Engineer: The binder covers a patch of strands and loops, rich in methionine and dotted with basic side chains, on a TfoX/Sxy family regulator of competence genes from the Terrabacteria group.

The target is: MTDLAARVRALLDVPTVEKRMFGGISFMADDAMLLSVRGSGDLLVRVDPARSEELRADHGATLTTMGNRSMGPGWLTVPAGRLGTAEQLQFWLDVALEFNGQR

The starting design, a 90-residue minibinder, is: GLKKLKKALKELMKESKKYDAKVFRLMVEILRDLGREDLVKILKDIMKEFGSKKVAASEYLSEVLYVYLETGSEDEAEKKVKEIIKKLKQ

In silico complex, binder last:
Amino acid sequence: MTDLAARVRALLDVPTVEKRMFGGISFMADDAMLLSVRGSGDLLVRVDPARSEELRADHGATLTTMGNRSMGPGWLTVPAGRLGTAEQLQFWLDVALEFNGQR
Amino acid sequence: GLKKLKKALKELMKESKKYDAKVFRLMVEILRDLGREDLVKILKDIMKEFGSKKVAASEYLSEVLYVYLETGSEDEAEKKVKEIIKKLKQ
């Protein structure tokens, strides 16, 4: 099993605290969630809701659900197949950091 | 509604020794974005009863809530609580 959390940890260049939440490992920066590594190998990313349609249409993300409910446009799931390279993973880390900096 | 879930979460709180306010605030945010104000109310009621300073299990609460949200089953959430409590007593 590829350790996505270790890869995220290695690429992040800001201080974070890791917390187990909702079936995944949440990386917290400045008391807000950046992203969560899910047990499935998918990445949950908190994004600017205004970019949600673009990120889904052009970059393969989907709306995050728990059971039958969506978490809304600001919470995207990136499938493991789109996270295989450091460049692919870094893209999504940058998306998360951009939104986190806008808070 | 949700009496079995609420009771199970209270049992977990009795066994917990740690509190994490950051995790609690994030749980509330996520549940609201999911449209589950009923679950937010349950969490706040539990924190009023237990949570001022001695008992918290925010990460464990989120794991139990995740089981409930994924399955729709209070029975599965109760099983998860019992599993966690067993591990905490080791």

How do they meet?

Analyst: Mainly through binder helices 2 and 4, which gather around the target's Met21 and Phe22. Every structure and effect discussed here is a model's prediction, plausible but unconfirmed by experiment. Each step edits the best design so far, the incumbent, and is judged against it.

Engineer: What does the binder edit Val55 to Ile do?

Analyst: It is predicted to be helpful and is kept. Neither side chain at this loop position holds a contact with the target, so the contacts don't explain the gain.

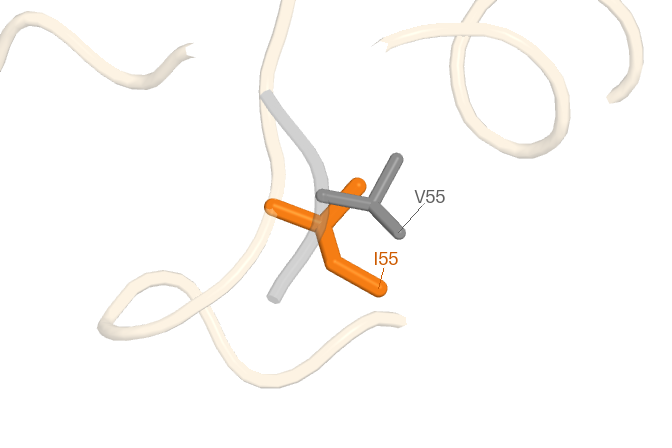
Val55 to Ile, with the old side chain gray and the new orange; target residues, blue elsewhere, are too distant to appear. Each close-up shows one of several predicted models, with close polar atoms joined by dashes; the text counts only contacts that most of the models share.

Engineer: And Met27 to Ile, Tyr66 to Gln and Leu69 to Trp?

Analyst: Predicted affinity falls sharply, so the incumbent stays. The old residues lay against target Phe22, Gly23 and Met66, and the variant has no reliable placement. Reshaping that hydrophobic cover may spoil the fit, but no single edit can be blamed.

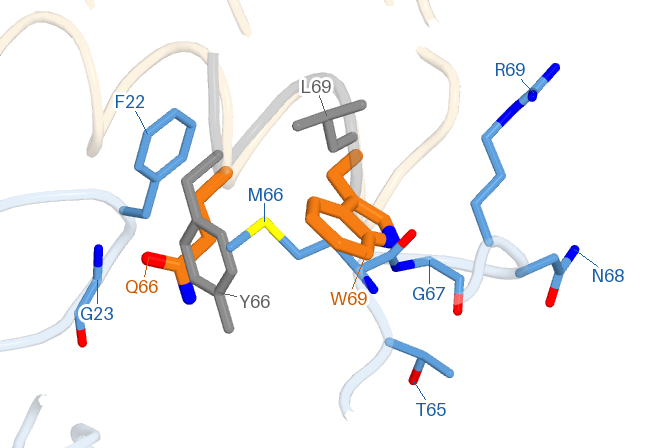
Leu69 to Trp and Tyr66 to Gln, overlaid on the earlier pose near target Phe22, Gly23 and Met66.

Engineer: What about Lys22 to Ser, Tyr60 to Asp and Tyr66 to Phe?

Analyst: Predicted affinity rises, and all three carry forward. Ser22 gives up a salt bridge to target Asp31, and Phe66 keeps its packing but loses a hydrogen bond to target Arg38. On helix 4, Asp60 and Glu63 gain salt bridges to target Arg20, which may outweigh those losses.

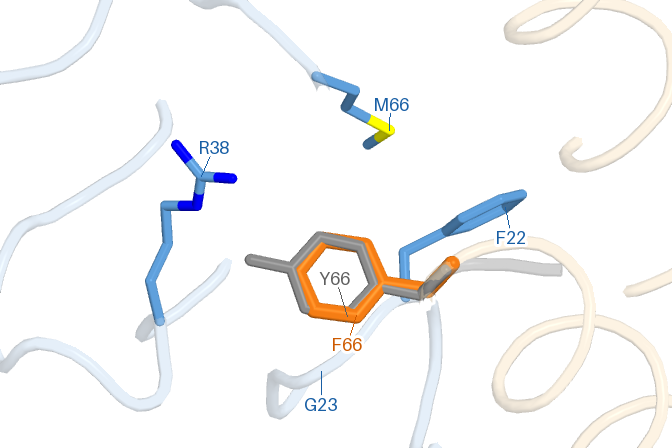
Tyr66 to Phe beside target Phe22, Gly23, Arg38 and Met66.

Engineer: How do Met27 to Ile, Glu59 to Val and Ser62 to Ala fare?

Analyst: This step is predicted to be harmful and is dropped. Ile27 loses contact with target Phe22, while Val59 and Ala62 lose hydrogen bonds to the backbone of target Arg20 and Phe22. That exposed backbone probably prefers polar partners.

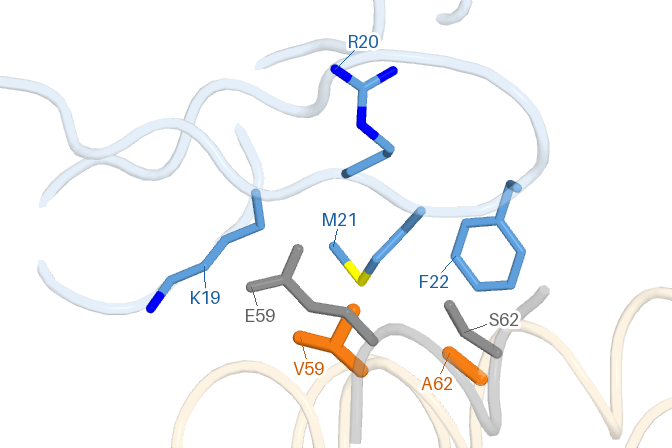
Ser62 to Ala and Glu59 to Val beside target Lys19 through Phe22.

Engineer: And Met27 to Phe, Glu59 to Leu and Glu63 to Asp?

Analyst: They are predicted to be very harmful, and none is kept. Met27 touched target Phe22, and the glutamates held the target from Lys19 to Gly23. Leucine lacks the charge and aspartate the reach, which may matter, though the new contacts are too uncertain to read.

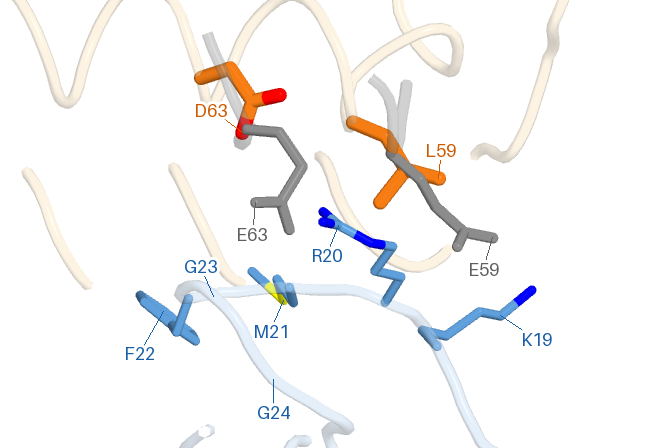
Glu63 to Asp and Glu59 to Leu beside target Lys19 through Gly24.

Engineer: What follows from Asp20 to Asn, Leu34 to Phe, Glu59 to Lys and Glu63 to Lys?

Analyst: A steep fall in predicted affinity leaves the incumbent in place. No dependable complex emerges. Three acids facing target Lys19 and Arg20 are gone, and the lysines plausibly add repulsion. Phe34 also brings more bulk where leucine met target Met66, Arg69 and Met71.

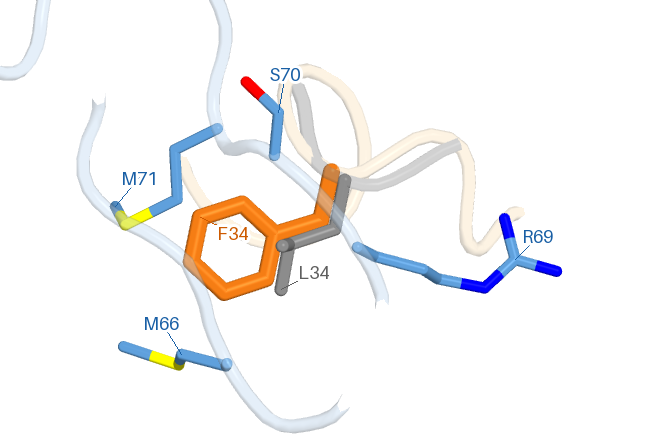
Leu34 to Phe, overlaid on the earlier pose near target Met66, Arg69, Ser70 and Met71.

Engineer: What about Leu26 to Ser, Met47 to Asn and Ala56 to Gly?

Analyst: Together they are predicted to be helpful, giving a new incumbent. Leu26 on helix 2 touched target Met21, Met28 and Met33, whereas serine keeps only Met21. The other two sites lie outside the interface. Binder Asp33 gains packing with target Trp75 and Leu69 with Phe22, while Glu59 replaces Glu63 in bridging to Arg20. The binder may be settling differently.

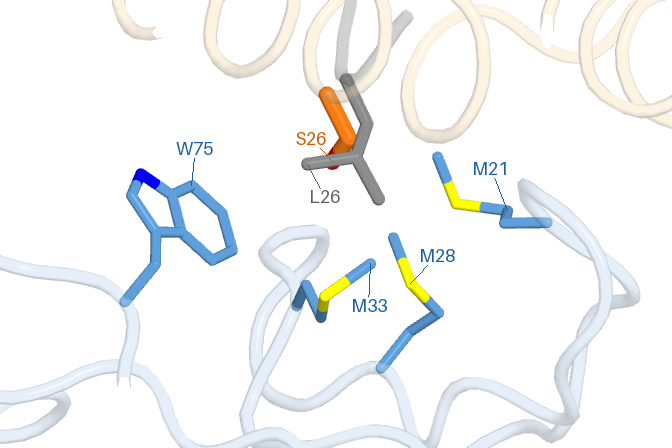
Leu26 to Ser beside target Met21, Met28, Met33 and Trp75.

Engineer: And Asp20 to Glu, Ile30 to Ala, Glu59 to Arg and Phe66 to Asp?

Analyst: Predicted affinity falls a long way, and they are discarded. The binder cannot be placed with confidence. Ile30 and Phe66 both pressed against target Phe22, so shrinking one and charging the other probably weakens the hydrophobic centre. Arg59 may also repel target Arg20.

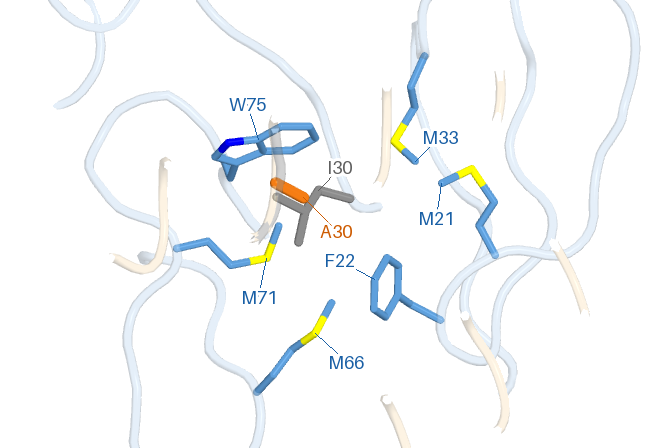
Ile30 to Ala, overlaid on the earlier pose near target Phe22, Met71 and Trp75.

Engineer: How do Glu29 to Asp, Glu59 to Asp and Asp60 to Thr fare?

Analyst: The set is predicted to be strongly harmful and is dropped. Asp29 still pairs with target Arg46, but positions 59 and 60 both lose their salt bridges to target Arg20. Backbone hydrogen bonds from binder positions 59 and 62 also vanish, suggesting that helix 4 loses its anchor.

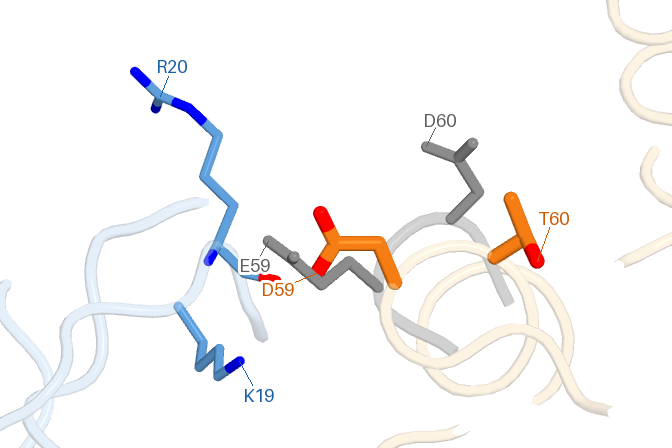
Glu59 to Asp and Asp60 to Thr beside target Lys19 and Arg20.

Engineer: What does Leu61 to Met do?

Analyst: It is predicted to be harmless but brings no clear gain, so leucine stays. Although on helix 4, neither residue steadily touches the target.

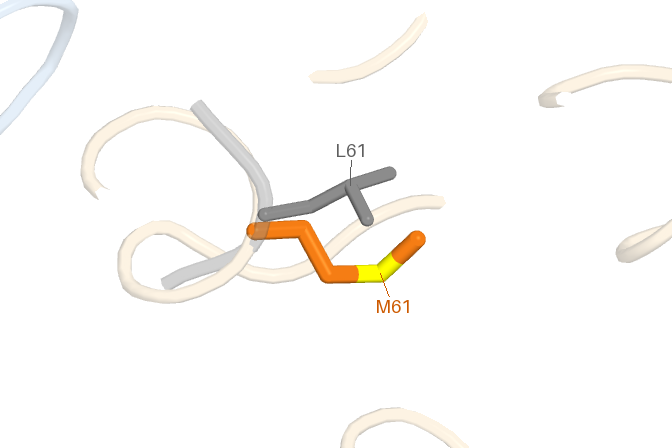
Leu61 to Met, with no target residue near enough to draw.

Engineer: And Ser26 to Ala, Glu63 to Asp, Phe66 to Lys and Ser73 to Asn?

Analyst: Predicted affinity falls, and the incumbent holds. Ala26 still touches target Met21, Asp63 gains a salt bridge to target Arg20 as Glu59 loses its own, and position 73 stays clear. Lys66 keeps target Phe22 but loses Gly23 and Met66, so the missing ring is a plausible cause.

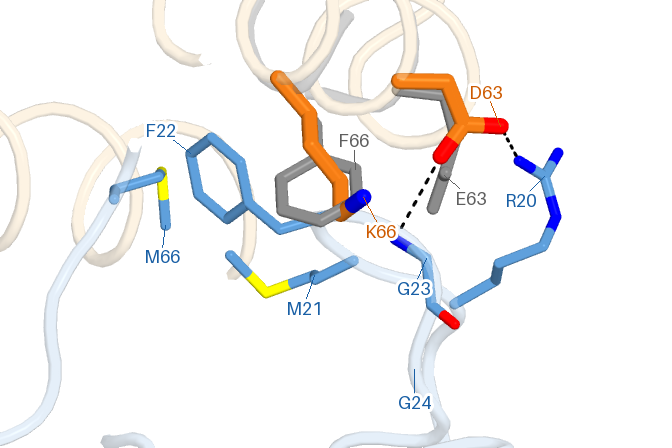
Glu63 to Asp and Phe66 to Lys beside target Arg20, Phe22, Gly23 and Met66.

Engineer: What about Gly1 to Ser, Asp45 to Glu, Ala57 to Gly and Phe66 to Tyr?

Analyst: Predicted affinity rises, and all four join the incumbent. Tyr66 covers the same target residues as phenylalanine without recovering its hydrogen bond to Arg38. The other three make no lasting target contact, leaving the gain unexplained.

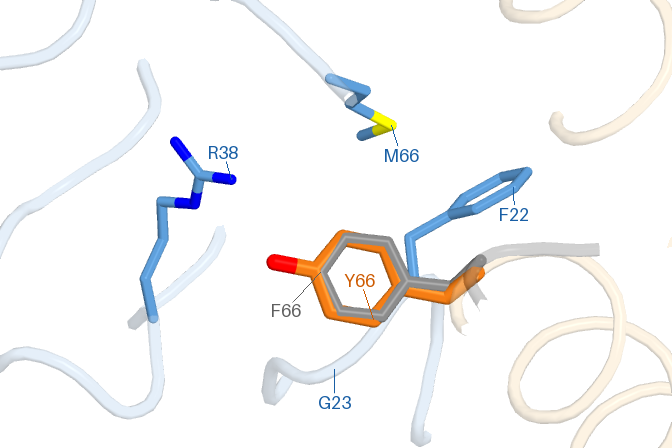
Phe66 to Tyr beside target Phe22, Gly23, Arg38 and Met66.

Engineer: What follows from Ser22 to Tyr, Ser26 to Tyr and Glu63 to Thr?

Analyst: A large fall in predicted affinity rules them out. The tyrosines find new target contacts, including Lys19 and Met28, but helix 2 loses its salt bridge to target Arg46 and some packing on Trp75. Thr63 also loses the hydrogen bond to target Gly23. The rings may displace helix 2, and threonine may be too short.

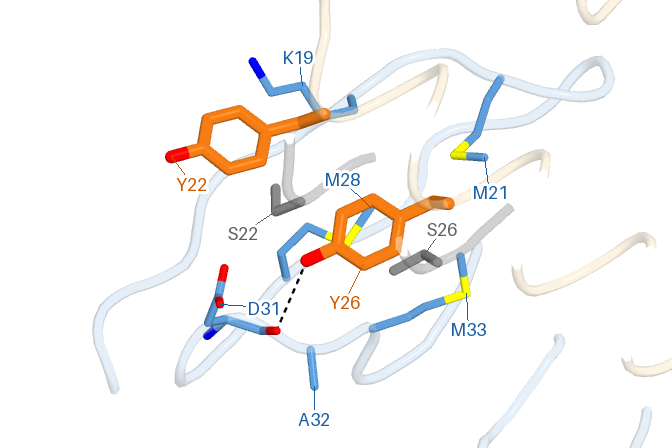
Ser26 to Tyr and Ser22 to Tyr beside target Lys19, Met21, Met28 and Asp31.

Engineer: And Met27 to Arg, Glu29 to Ser and Glu70 to Ile?

Analyst: This step is predicted to be very harmful and is not kept. The old residues met the target's Phe22, Arg46 and Gly67 backbone, respectively, and the variant has no trustworthy arrangement. Burying arginine against Phe22 could be costly, and isoleucine's side chain cannot hydrogen-bond.

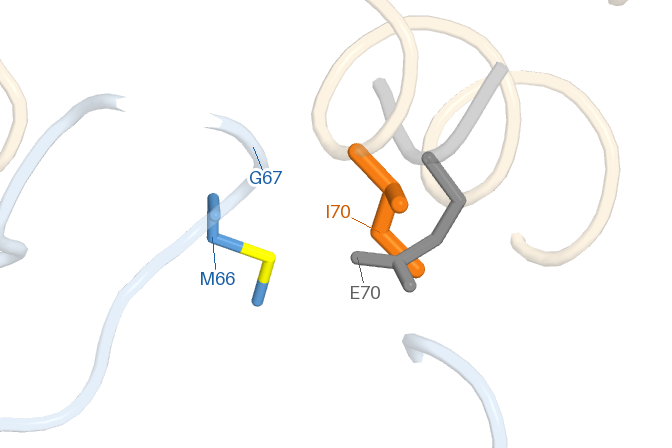
Glu70 to Ile beside target Met66 and Gly67.

Engineer: How do Ser22 to Thr, Ile30 to Val and Asp60 to Glu fare?

Analyst: Predicted affinity falls, so they are left behind. Thr22 adds a hydrogen bond to target Asp31, Val30 keeps its hydrophobic neighbours, and Glu60 still pairs with target Arg20. The cost may lie elsewhere, as binder Glu63 releases target Gly23 and Leu69 leaves Phe22.

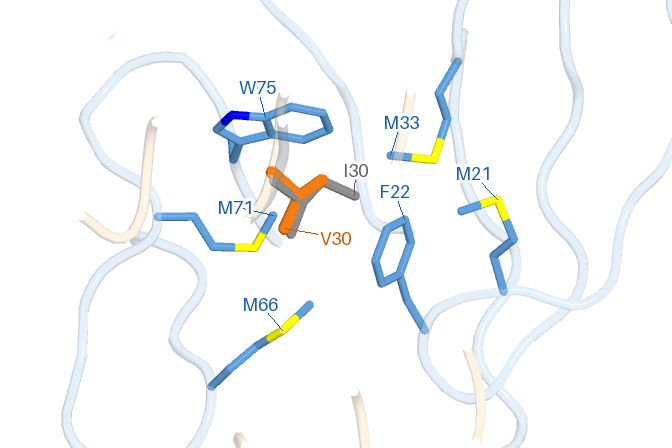
Ile30 to Val beside target Phe22, Met66, Met71 and Trp75.

Engineer: What does Glu29 to Leu do?

Analyst: Predicted affinity is about unchanged, and the incumbent remains. Leucine only grazes target Arg46, where glutamate formed a salt bridge, so that bridge appears dispensable.

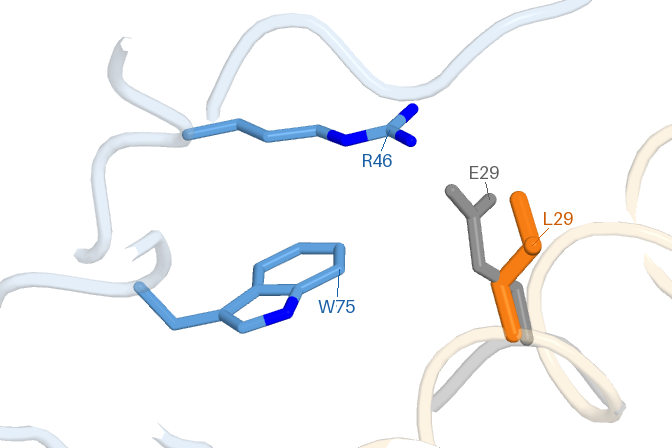
Glu29 to Leu beside target Arg46 and Trp75.

Engineer: Which design comes out best?

Analyst: The one carrying Ser1, Ser22, Ser26, Glu45, Asn47, Ile55, Gly56, Gly57 and Asp60, with Tyr66 restored. Its predicted affinity is far above the starting design's, and its interface is modelled with confidence.

Its sequence is: SLKKLKKALKELMKESKKYDASVFRSMVEILRDLGREDLVKILKEINKEFGSKKIGGSEDLSEVLYVYLETGSEDEAEKKVKEIIKKLKQ

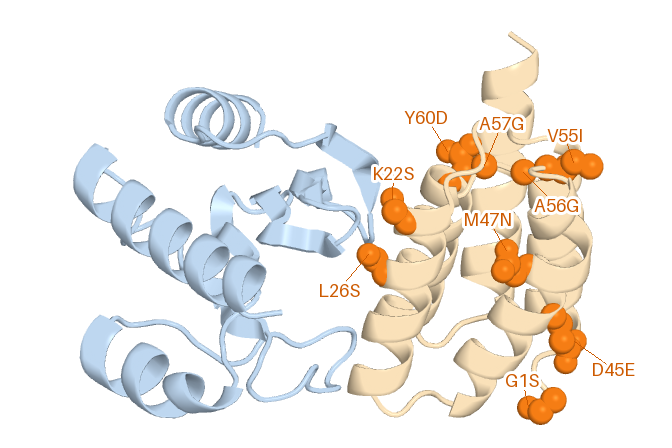
The whole final complex, target pale blue and binder pale orange, with side chains that differ from the start as orange spheres.

Engineer: What does this target want from a binder?

Analyst: The predictions favor hydrophobic cover over target Phe22 and the nearby methionines, supplied by binder Met27, Ile30, Leu34, Leu69 and an aromatic ring at 66. They favor the acids Asp20, Glu59 and Asp60 facing target Lys19 and Arg20, with binder Ser62 and Glu63 hydrogen-bonding to the backbone of target Phe22 and Gly23. Small serines suit binder positions 22 and 26, while 29 tolerates leucine.

Most edits came in groups, so individual blame is tentative. Still, the predictions disfavor positive charge opposite target Arg20, shortening binder Glu59 or Glu63, replacing Met27, shrinking Ile30, adding large rings at 22 and 26, and removing the ring at 66.